Fitting a minibinder to a cyanobacterial DUF4878 protein

How do we cover a greasy patch of protein while satisfying the charges around it? That is the problem posed by our target, a DUF4878 domain-containing protein from Cyanophyceae, or possibly one domain of it. Its helices and strands offer leucines, valines and aromatic rings, bordered by both acidic and basic side chains.

The target sequence is: MRRWLWVAVFLTSCGYAADSPEQAVREFLRYSPGSPTPSYSQIQSRLCNQMVEGVPLPQRILRLYDTLDDSELTVDYAGVNLTPQIQGNRATVTVTGAVKHTQKGVVTTKKLTGEDQVLTLIRTGGRWQICPH

Our starting binder, 70 residues long, is: MSKKEEALELFEELFKVLKEFAKKNPPSQVSPYKFIFEPIKIALKSSSDDGKLDKIEKAIKELKIILRSQ

In silico complex, binder last:
């Protein structure tokens, strides 16, 4: 059966917020144990292009989270703060605050100071992507 | 060798690879993988079930491949 895709272009200039480096980092951190498993395209949209031994990096990241989902581990980033520094099509996001890990009812908290928690991003086609290289 | 001991050996190798990677690269390049590494460590410490340990080993191997390719 052929599906007809009728694309009605509703171009509105009504001030829809542009993408941000913080949004990209928030989405990356949301892909964590205890959260709904992301799709390949969701991960791919937030990582710059890279092949790792013949497999796209987003696919390897997806495999990691699939394998950890069964561990009864929950990682909660609600307590983090994201501080962006934007210059053109490049940005850094510094992550501070606290991360809670829960496993088998035991909660541990890791404090993030920002010294080793900095993510670099590039803007490609109007979207921010984490690009660690 | 038990499954737990096997997984711990693989984890120690991963930890060495991450440490070497962190010595050669700026924090901004290392940080995404540290965010992934921490859950693996916690899951391994509390797991004794062979099925869960097998999955944790697969996660260890994936991250090791990523780090060594950088």
């Amino acid at each position: 059966m052929r599906r007809w895709l009728w694309v009605a272009v509703f171009l509105t200039s009504c001030g829809y917020a542009a993408d941000s480096p913080e949004q990209a980092v928030r989405e990356f951190l949301r892909y964590s144990p205890g959260s709904p498993t992301p799709s390949y395209s969701q991960i791919q949209s937030r990582l710059c292009n890279q092949m790792v031994e013949g497999v796209p990096l987003p696919q390897r990241i997806l495999r990691l989270y699939d394998t950890l989902d069964d561990s009864e581990l929950t990682v909660d980033y609600a307590g983090v703060n994201l501080t962006p520094q934007i210059q053109g099509n490049r940005a850094t996001v510094t992550v501070t605050g606290a991360v809670k890990h829960t496993q088998k009812g035991v909660v541990t908290t890791k404090k993030l100071t920002g010294e080793d928690q900095v993510l670099t991003l590039i803007r490609t086609g109007g979207r921010w992507q984490i690009c660690p290289h | 060798m038990s499954k737990k001991e096997e997984a711990l050996e693989l984890f120690e190798e991963l930890f060495k690879v991450l440490k070497e990677f962190a010595k050669k690269n700026p924090p901004s390049q290392v940080s995404p993988y540290k965010f992934i590494f921490e859950p693996i460590k916690i899951a391994l410490k509390s797991s004794s079930d062979d099925g869960k340990l097998d999955k944790i080993e697969k996660a260890i191997k994936e991250l090791k491949i990523i780090l060594r390719s950088q």

Every structure and every change in binding here comes from computation, not measurement. The binder meets the target mainly through its second helix, including residues 28 to 46, and its third, including 52 to 66. Each trial makes substitutions in the reference, the best binder so far.

If we introduce Y33H+K34R+E62K, should we expect the binder to improve? No, expect a steep decline. In the reference, Y33 rests on the target's P132, K34 forms a salt bridge with its D116, and E62 pairs with its R60 and R63. The variant cannot be placed reliably. Lysine facing two arginines plausibly causes repulsion, though the three substitutions cannot be separated.

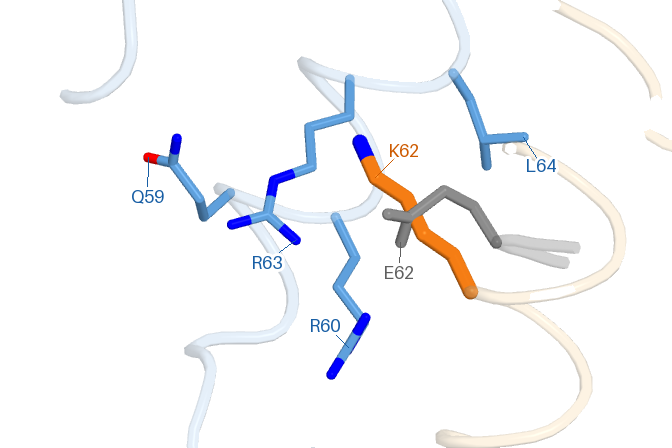
E62K by target R60 and R63, overlaid on the earlier pose, with the old side chain gray, the new orange and target residues blue. The close-ups each come from a single predicted structure, whose polar contacts are dashed; only those that persist from model to model count as bonds in the text.

Is Y33G+I40M predicted to improve on the reference? No, it is a long step backward, with no dependable pose. Glycine removes the ring lying against the target's P132, while flexible methionine replaces the branched isoleucine touching its L68. Either could loosen the second helix's fit.

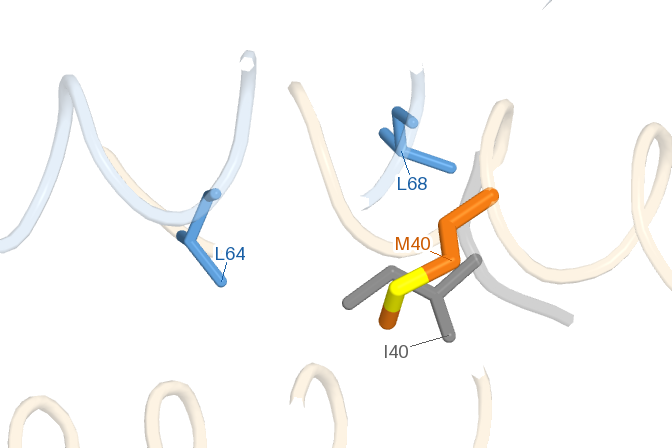
I40M beside target L64 and L68.

Would F35A+I40D bind better or worse? Much worse, by prediction, and its placement is uncertain. The binder's F35 nestles among the target's L29, Y77, V95, L112 and Q117, a space alanine cannot fill. Aspartate at 40 also brings a charge toward the target's L68, where shedding water is probably costly.

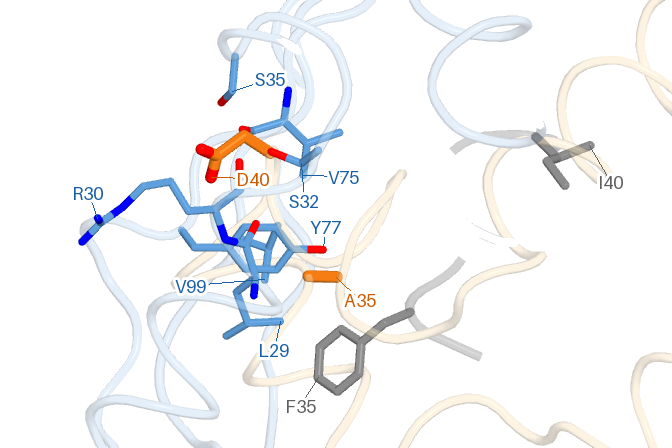
F35A+I40D overlaid on the earlier pose, with target L29, V75 and Y77.

Should we expect a gain from P32S+E38D+K52Q? No, expect a large loss. Proline at 32 contacts the target's F28 and L119, whereas serine touches its P132. D38 keeps the salt bridge to target K110, and Q52 trades one with target E72 for a hydrogen bond to the backbone of target D70. The binder's F35 also loses target L112. Reduced nonpolar contact may outweigh a few small gains nearby.

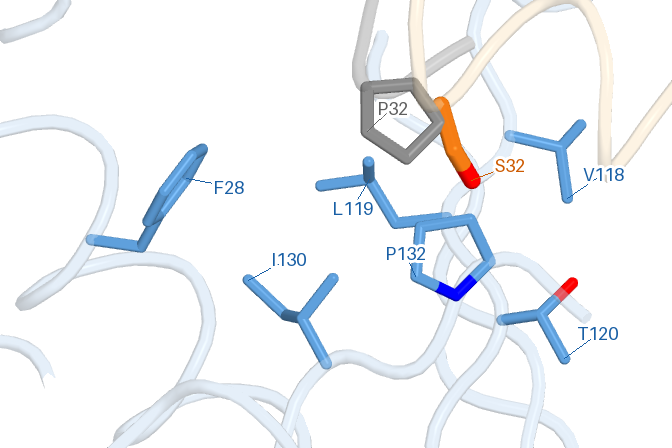
P32S among target F28, L119 and P132.

Does K34G+E62L come out ahead in the prediction? No, it falls far behind, and no trustworthy complex emerges. The substitutions remove salt bridges to the target's D116, R60 and R63, and glycine may also destabilize the second helix. We cannot say which matters most.

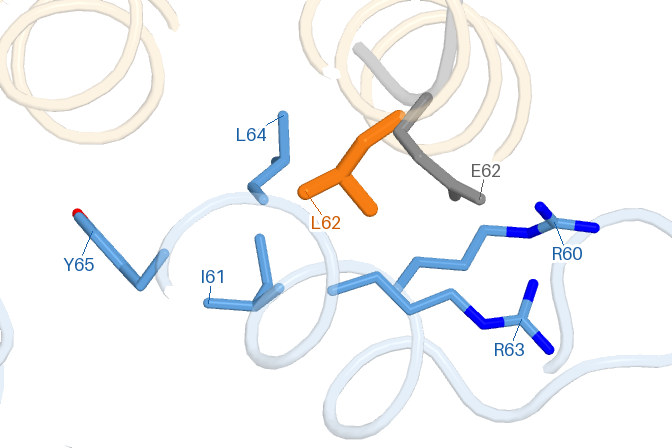
E62L overlaid on the earlier pose, near target R60, R63 and L64.

Would A59G+E62I bind better or worse? Better, the prediction says, so it becomes the reference. G59 gives up alanine's contact with the target's L68. I62 forfeits glutamate's salt bridges but lies against the target's R60, R63 and L64. Arginine has a hydrocarbon stem beneath its charge, which may suit a nonpolar neighbor. Since leucine here was part of a losing pair, either shape or the accompanying substitution seems to matter.

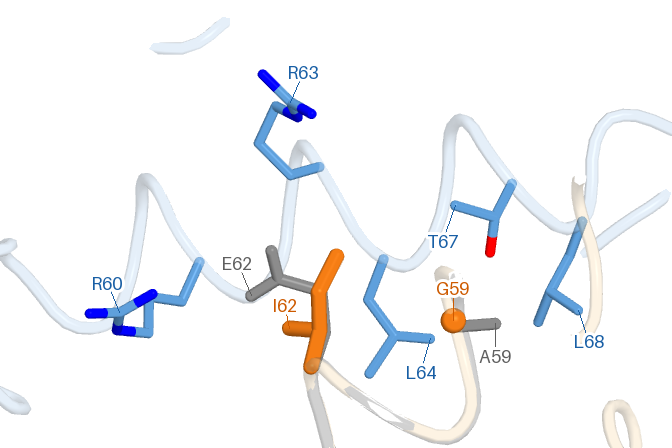
A59G+E62I facing target R60, R63, L64 and L68.

If we introduce Q29N+A43W, should we expect improvement? No, expect a sharp decline. The shorter N29 only grazes the target's P132 and H133, which glutamine contacted well. W43 reaches target L73, but the binder's I42 loses that same residue, and contacts with target T67 and R60 disappear. The bulky ring may displace more than it adds.

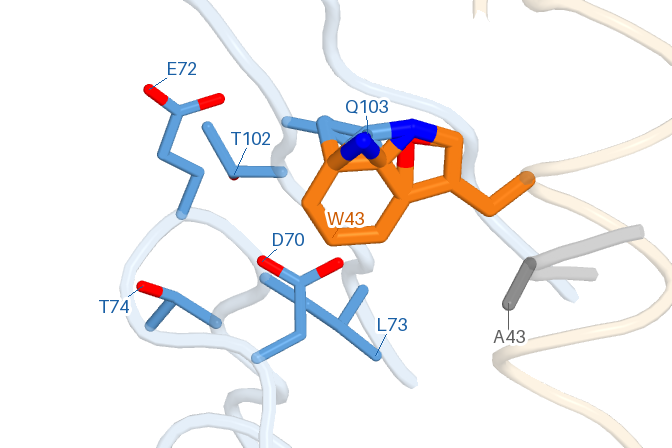
A43W near target L73 and Q103, with the old binder overlaid on the new pose.

Is Y33M+K34H+I66M a predicted improvement? No, it is a major setback, without a credible pose. It alters the ring on the target's P132, the salt bridge to its D116, and the isoleucine against its L57 and R60. Methionine stays nonpolar but may not reproduce either shape.

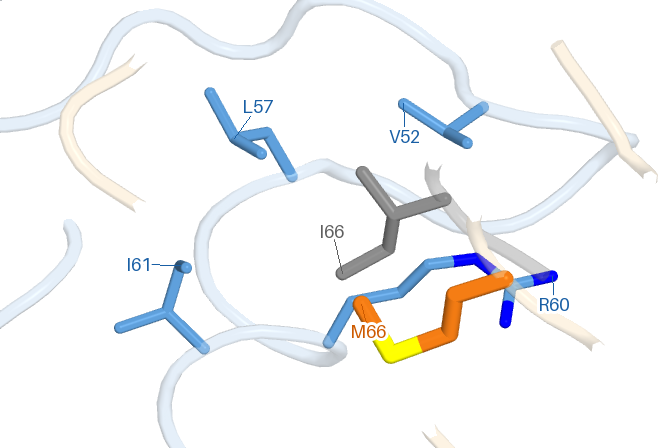
I66M beside target V52, L57 and R60.

Would Y33F+I42L+K58E bind better or worse? It is predicted to bind better, and all three carry forward. F33 keeps the contact with the target's P132 without a hydroxyl. L42 still touches target L73 and H101, and its backbone adds a hydrogen bond to target Q103. Where K58 merely brushed target T67, E58 sits against it and forms a salt bridge with target R63. That charge match is an appealing explanation, but the credit is shared.

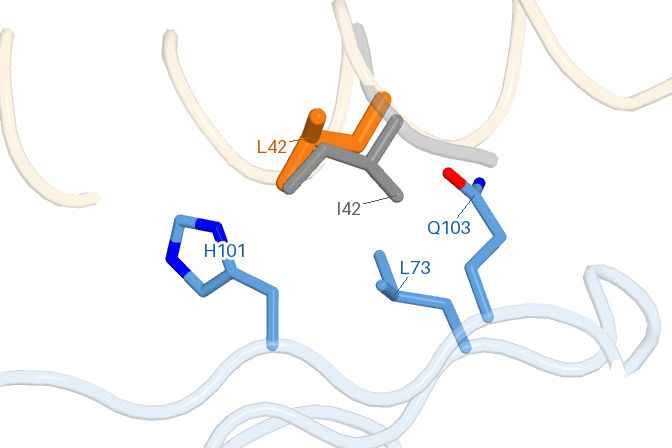
I42L with target L73, H101 and Q103.

Should we expect K34R+I40V+S46D to help? No, expect a severe decline, with the pose unresolved. Arginine keeps the positive charge at 34, but valine shortens the side chain meeting the target's L64 and L68, and aspartate replaces a serine hydrogen-bonded to its Q103. Those two changes seem likelier culprits.

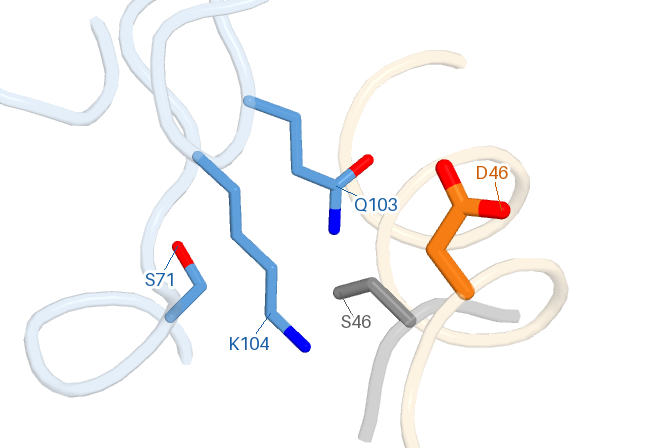
S46D near target Q103 and K104.

Does the prediction favor P39I+L42I over the reference? No, it is far poorer and yields no convincing placement. The binder's P39 touches the target's P33, and L42 lies against target L73 and H101. Isoleucine at 42 served in earlier references, so suspicion falls more on position 39, where a branched side chain may fit badly.

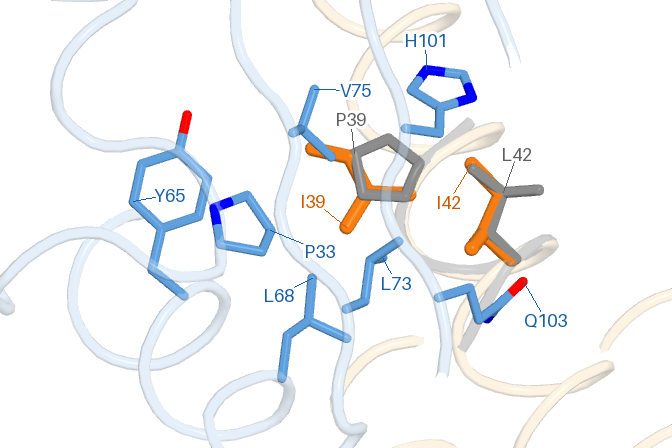
P39I+L42I overlaid on the earlier pose, with target P33, L73 and H101.

Would S31A+F35Y+K52R bind better or worse? Worse, according to the prediction. Alanine loses serine's hydrogen bonds to the backbone of the target's D116 and V118. Y35 gains a hydrogen bond to target Q117 but loses target V95, while position 52 remains marginal. One new polar bond apparently does not repay these losses.

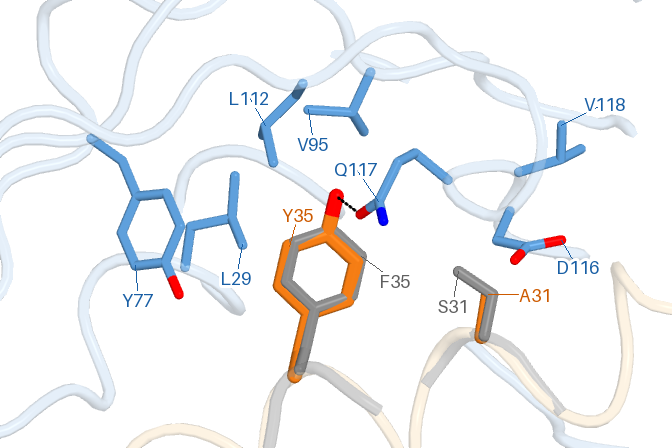
S31A+F35Y among target Y77, V95, D116, Q117 and V118.

If we introduce K34R+P39N, should we expect improvement? Yes, improvement is expected, and this becomes the reference. N39 retains proline's contact with the target's P33 and adds a hydrogen bond to its Y77, something neither proline nor isoleucine can offer. R34 loses lysine's salt bridge and hardly reaches target D116. Asparagine thus looks the likelier contributor, and that bridge appears dispensable here.

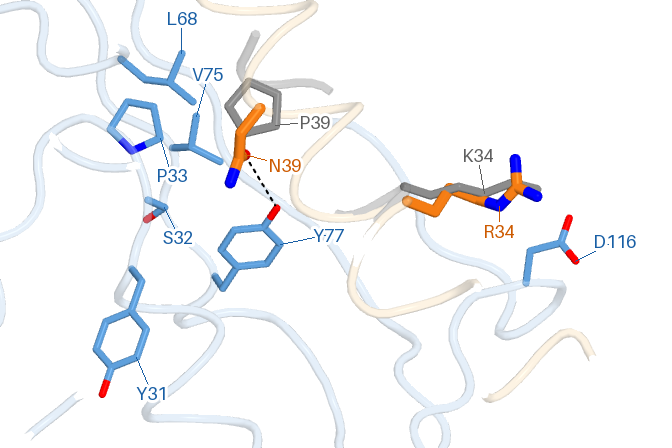
K34R+P39N with target P33, Y77 and D116.

Is A43M+K55I+Q70L predicted to be an advance? No, it is a big step back, and its position on the target is unclear. Methionine may crowd the spot where A43 meets the target's L68. Isoleucine replaces the lysine alongside target T67, and leucine cannot keep glutamine's hydrogen bond to target Q50.

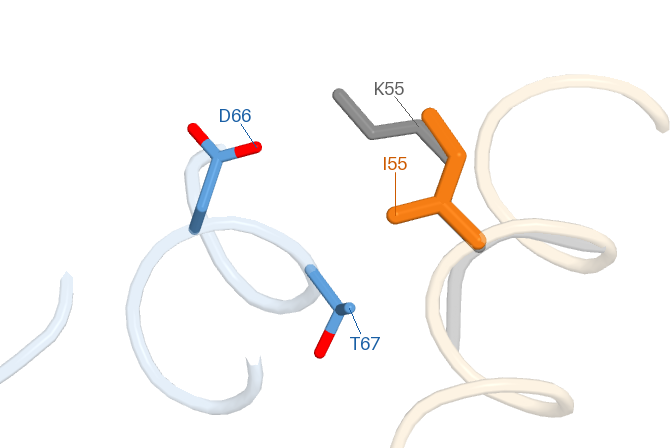
K55I overlaid on the earlier pose, beside target D66 and T67.

Would F35Y+K52A bind better or worse? Far worse, we should expect, with no reliable complex. Tyrosine again brings a hydroxyl toward the pocket lined by the target's L29, Y77 and V95. Alanine removes the salt bridge that the binder's K52 now makes with target D70. Either could be responsible.

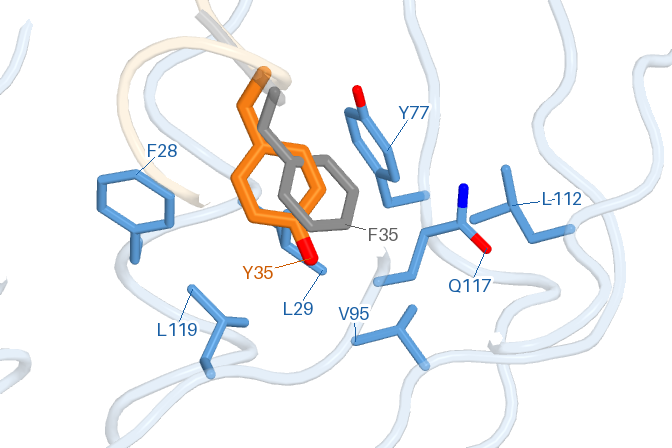
F35Y overlaid on the earlier pose, among target L29, Y77, V95 and Q117.

Should we expect F33M+K55L to improve matters? No, expect a large drop. M33 still touches the target's P132, and L55 its T67. Nearby, the binder's S28 loses a hydrogen bond to target T120, while its Q29 and S31 gain others. These contacts do not readily explain so large a decline.

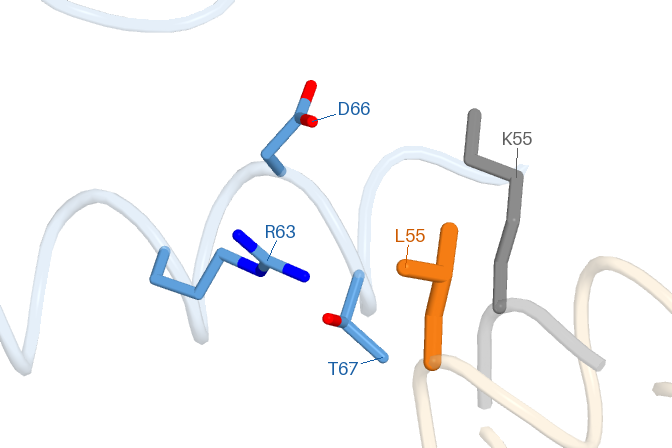
K55L near target R63, D66 and T67.

Is E38R+E58F+I66V a predicted step forward? No, it is a long way backward, and the pose shifts. R38 puts a positive charge beside the target's K110, replacing a salt bridge. F58 touches target R63 but cannot pair with its charge, and V66 exchanges target L57 for V52. Losing both ion pairs probably contributes.

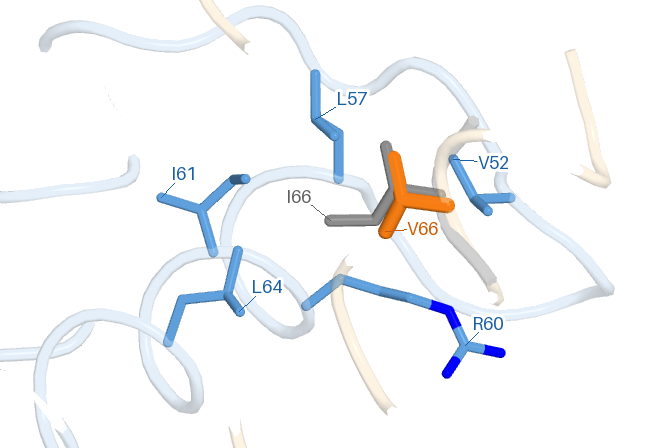
I66V among target V52, L57 and R60.

Would F35L+I66T bind better or worse? Much worse, as modelled. Leucine only skims the pocket that phenylalanine filled, including the target's L29 and Y77. Threonine leaves target L57 and R60 for V52. Both smaller side chains seem to leave useful surface uncovered.

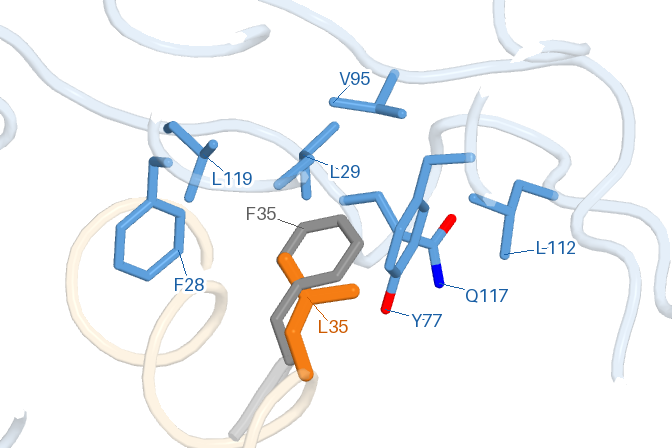
F35L among target L29, Y77, V95 and Q117.

If we introduce I56N+I65R, should we expect improvement? No, expect a heavy loss, with no settled pose. The binder's I65 touches the target's E53, which might welcome arginine, but target R60 is also close. I56 scarcely meets the target, so asparagine there may instead disturb the binder's own fold.

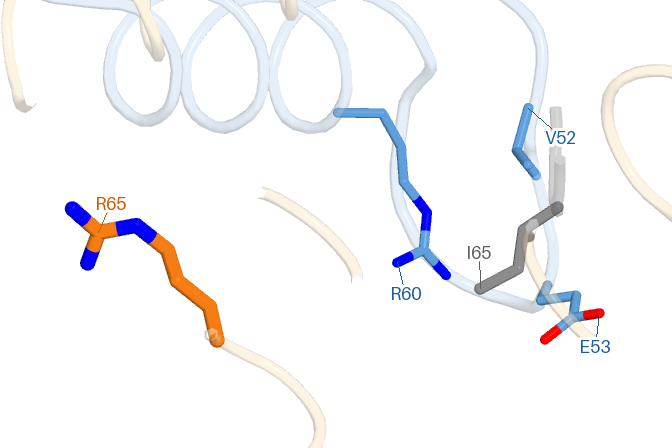
I65R overlaid on the earlier pose, near target V52, E53 and R60.

The best design overall is therefore the reference from trial 13, carrying Y33F+K34R+P39N+I42L+K58E+A59G+E62I. It is predicted to bind far better than the start, with a confidently modelled interface.

Its sequence is: MSKKEEALELFEELFKVLKEFAKKNPPSQVSPFRFIFENIKLALKSSSDDGKLDKIEEGIKILKIILRSQ

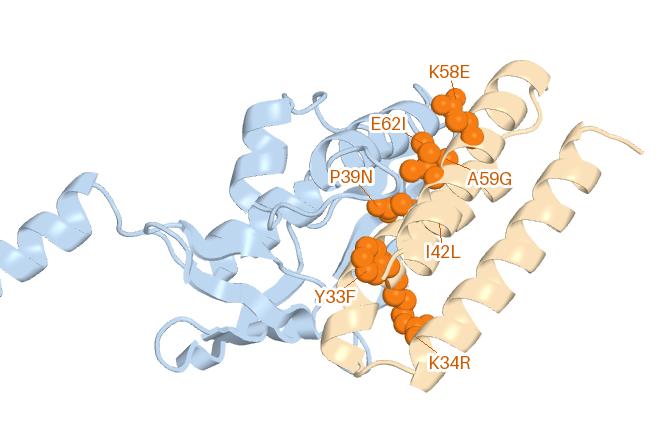
The final complex, target pale blue and binder pale orange, with side chains that differ from the start as orange spheres.

So what does this target want? Substitutions always came in groups, so each preference is an inference. The predictions favor a nonpolar center: binder F35 in the pocket of target L29, Y77 and V95, P32 against target L119, and an aromatic ring at 33 on target P132. They also favor branched hydrocarbons at binder positions 40, 42, 62 and 66, covering target L57, L64, L68, L73 and the arginine stems.

Around that center, they favor matched polar partners: binder S31 with the backbone of target D116 and V118, N39 with target Y77, and glutamates at 38 and 58 with target K110 and R63. They disfavor shrinking or hydroxylating the binder's F35, adding bulk at 43, placing charge at 40, and setting positive side chains against the target's lysine and arginines.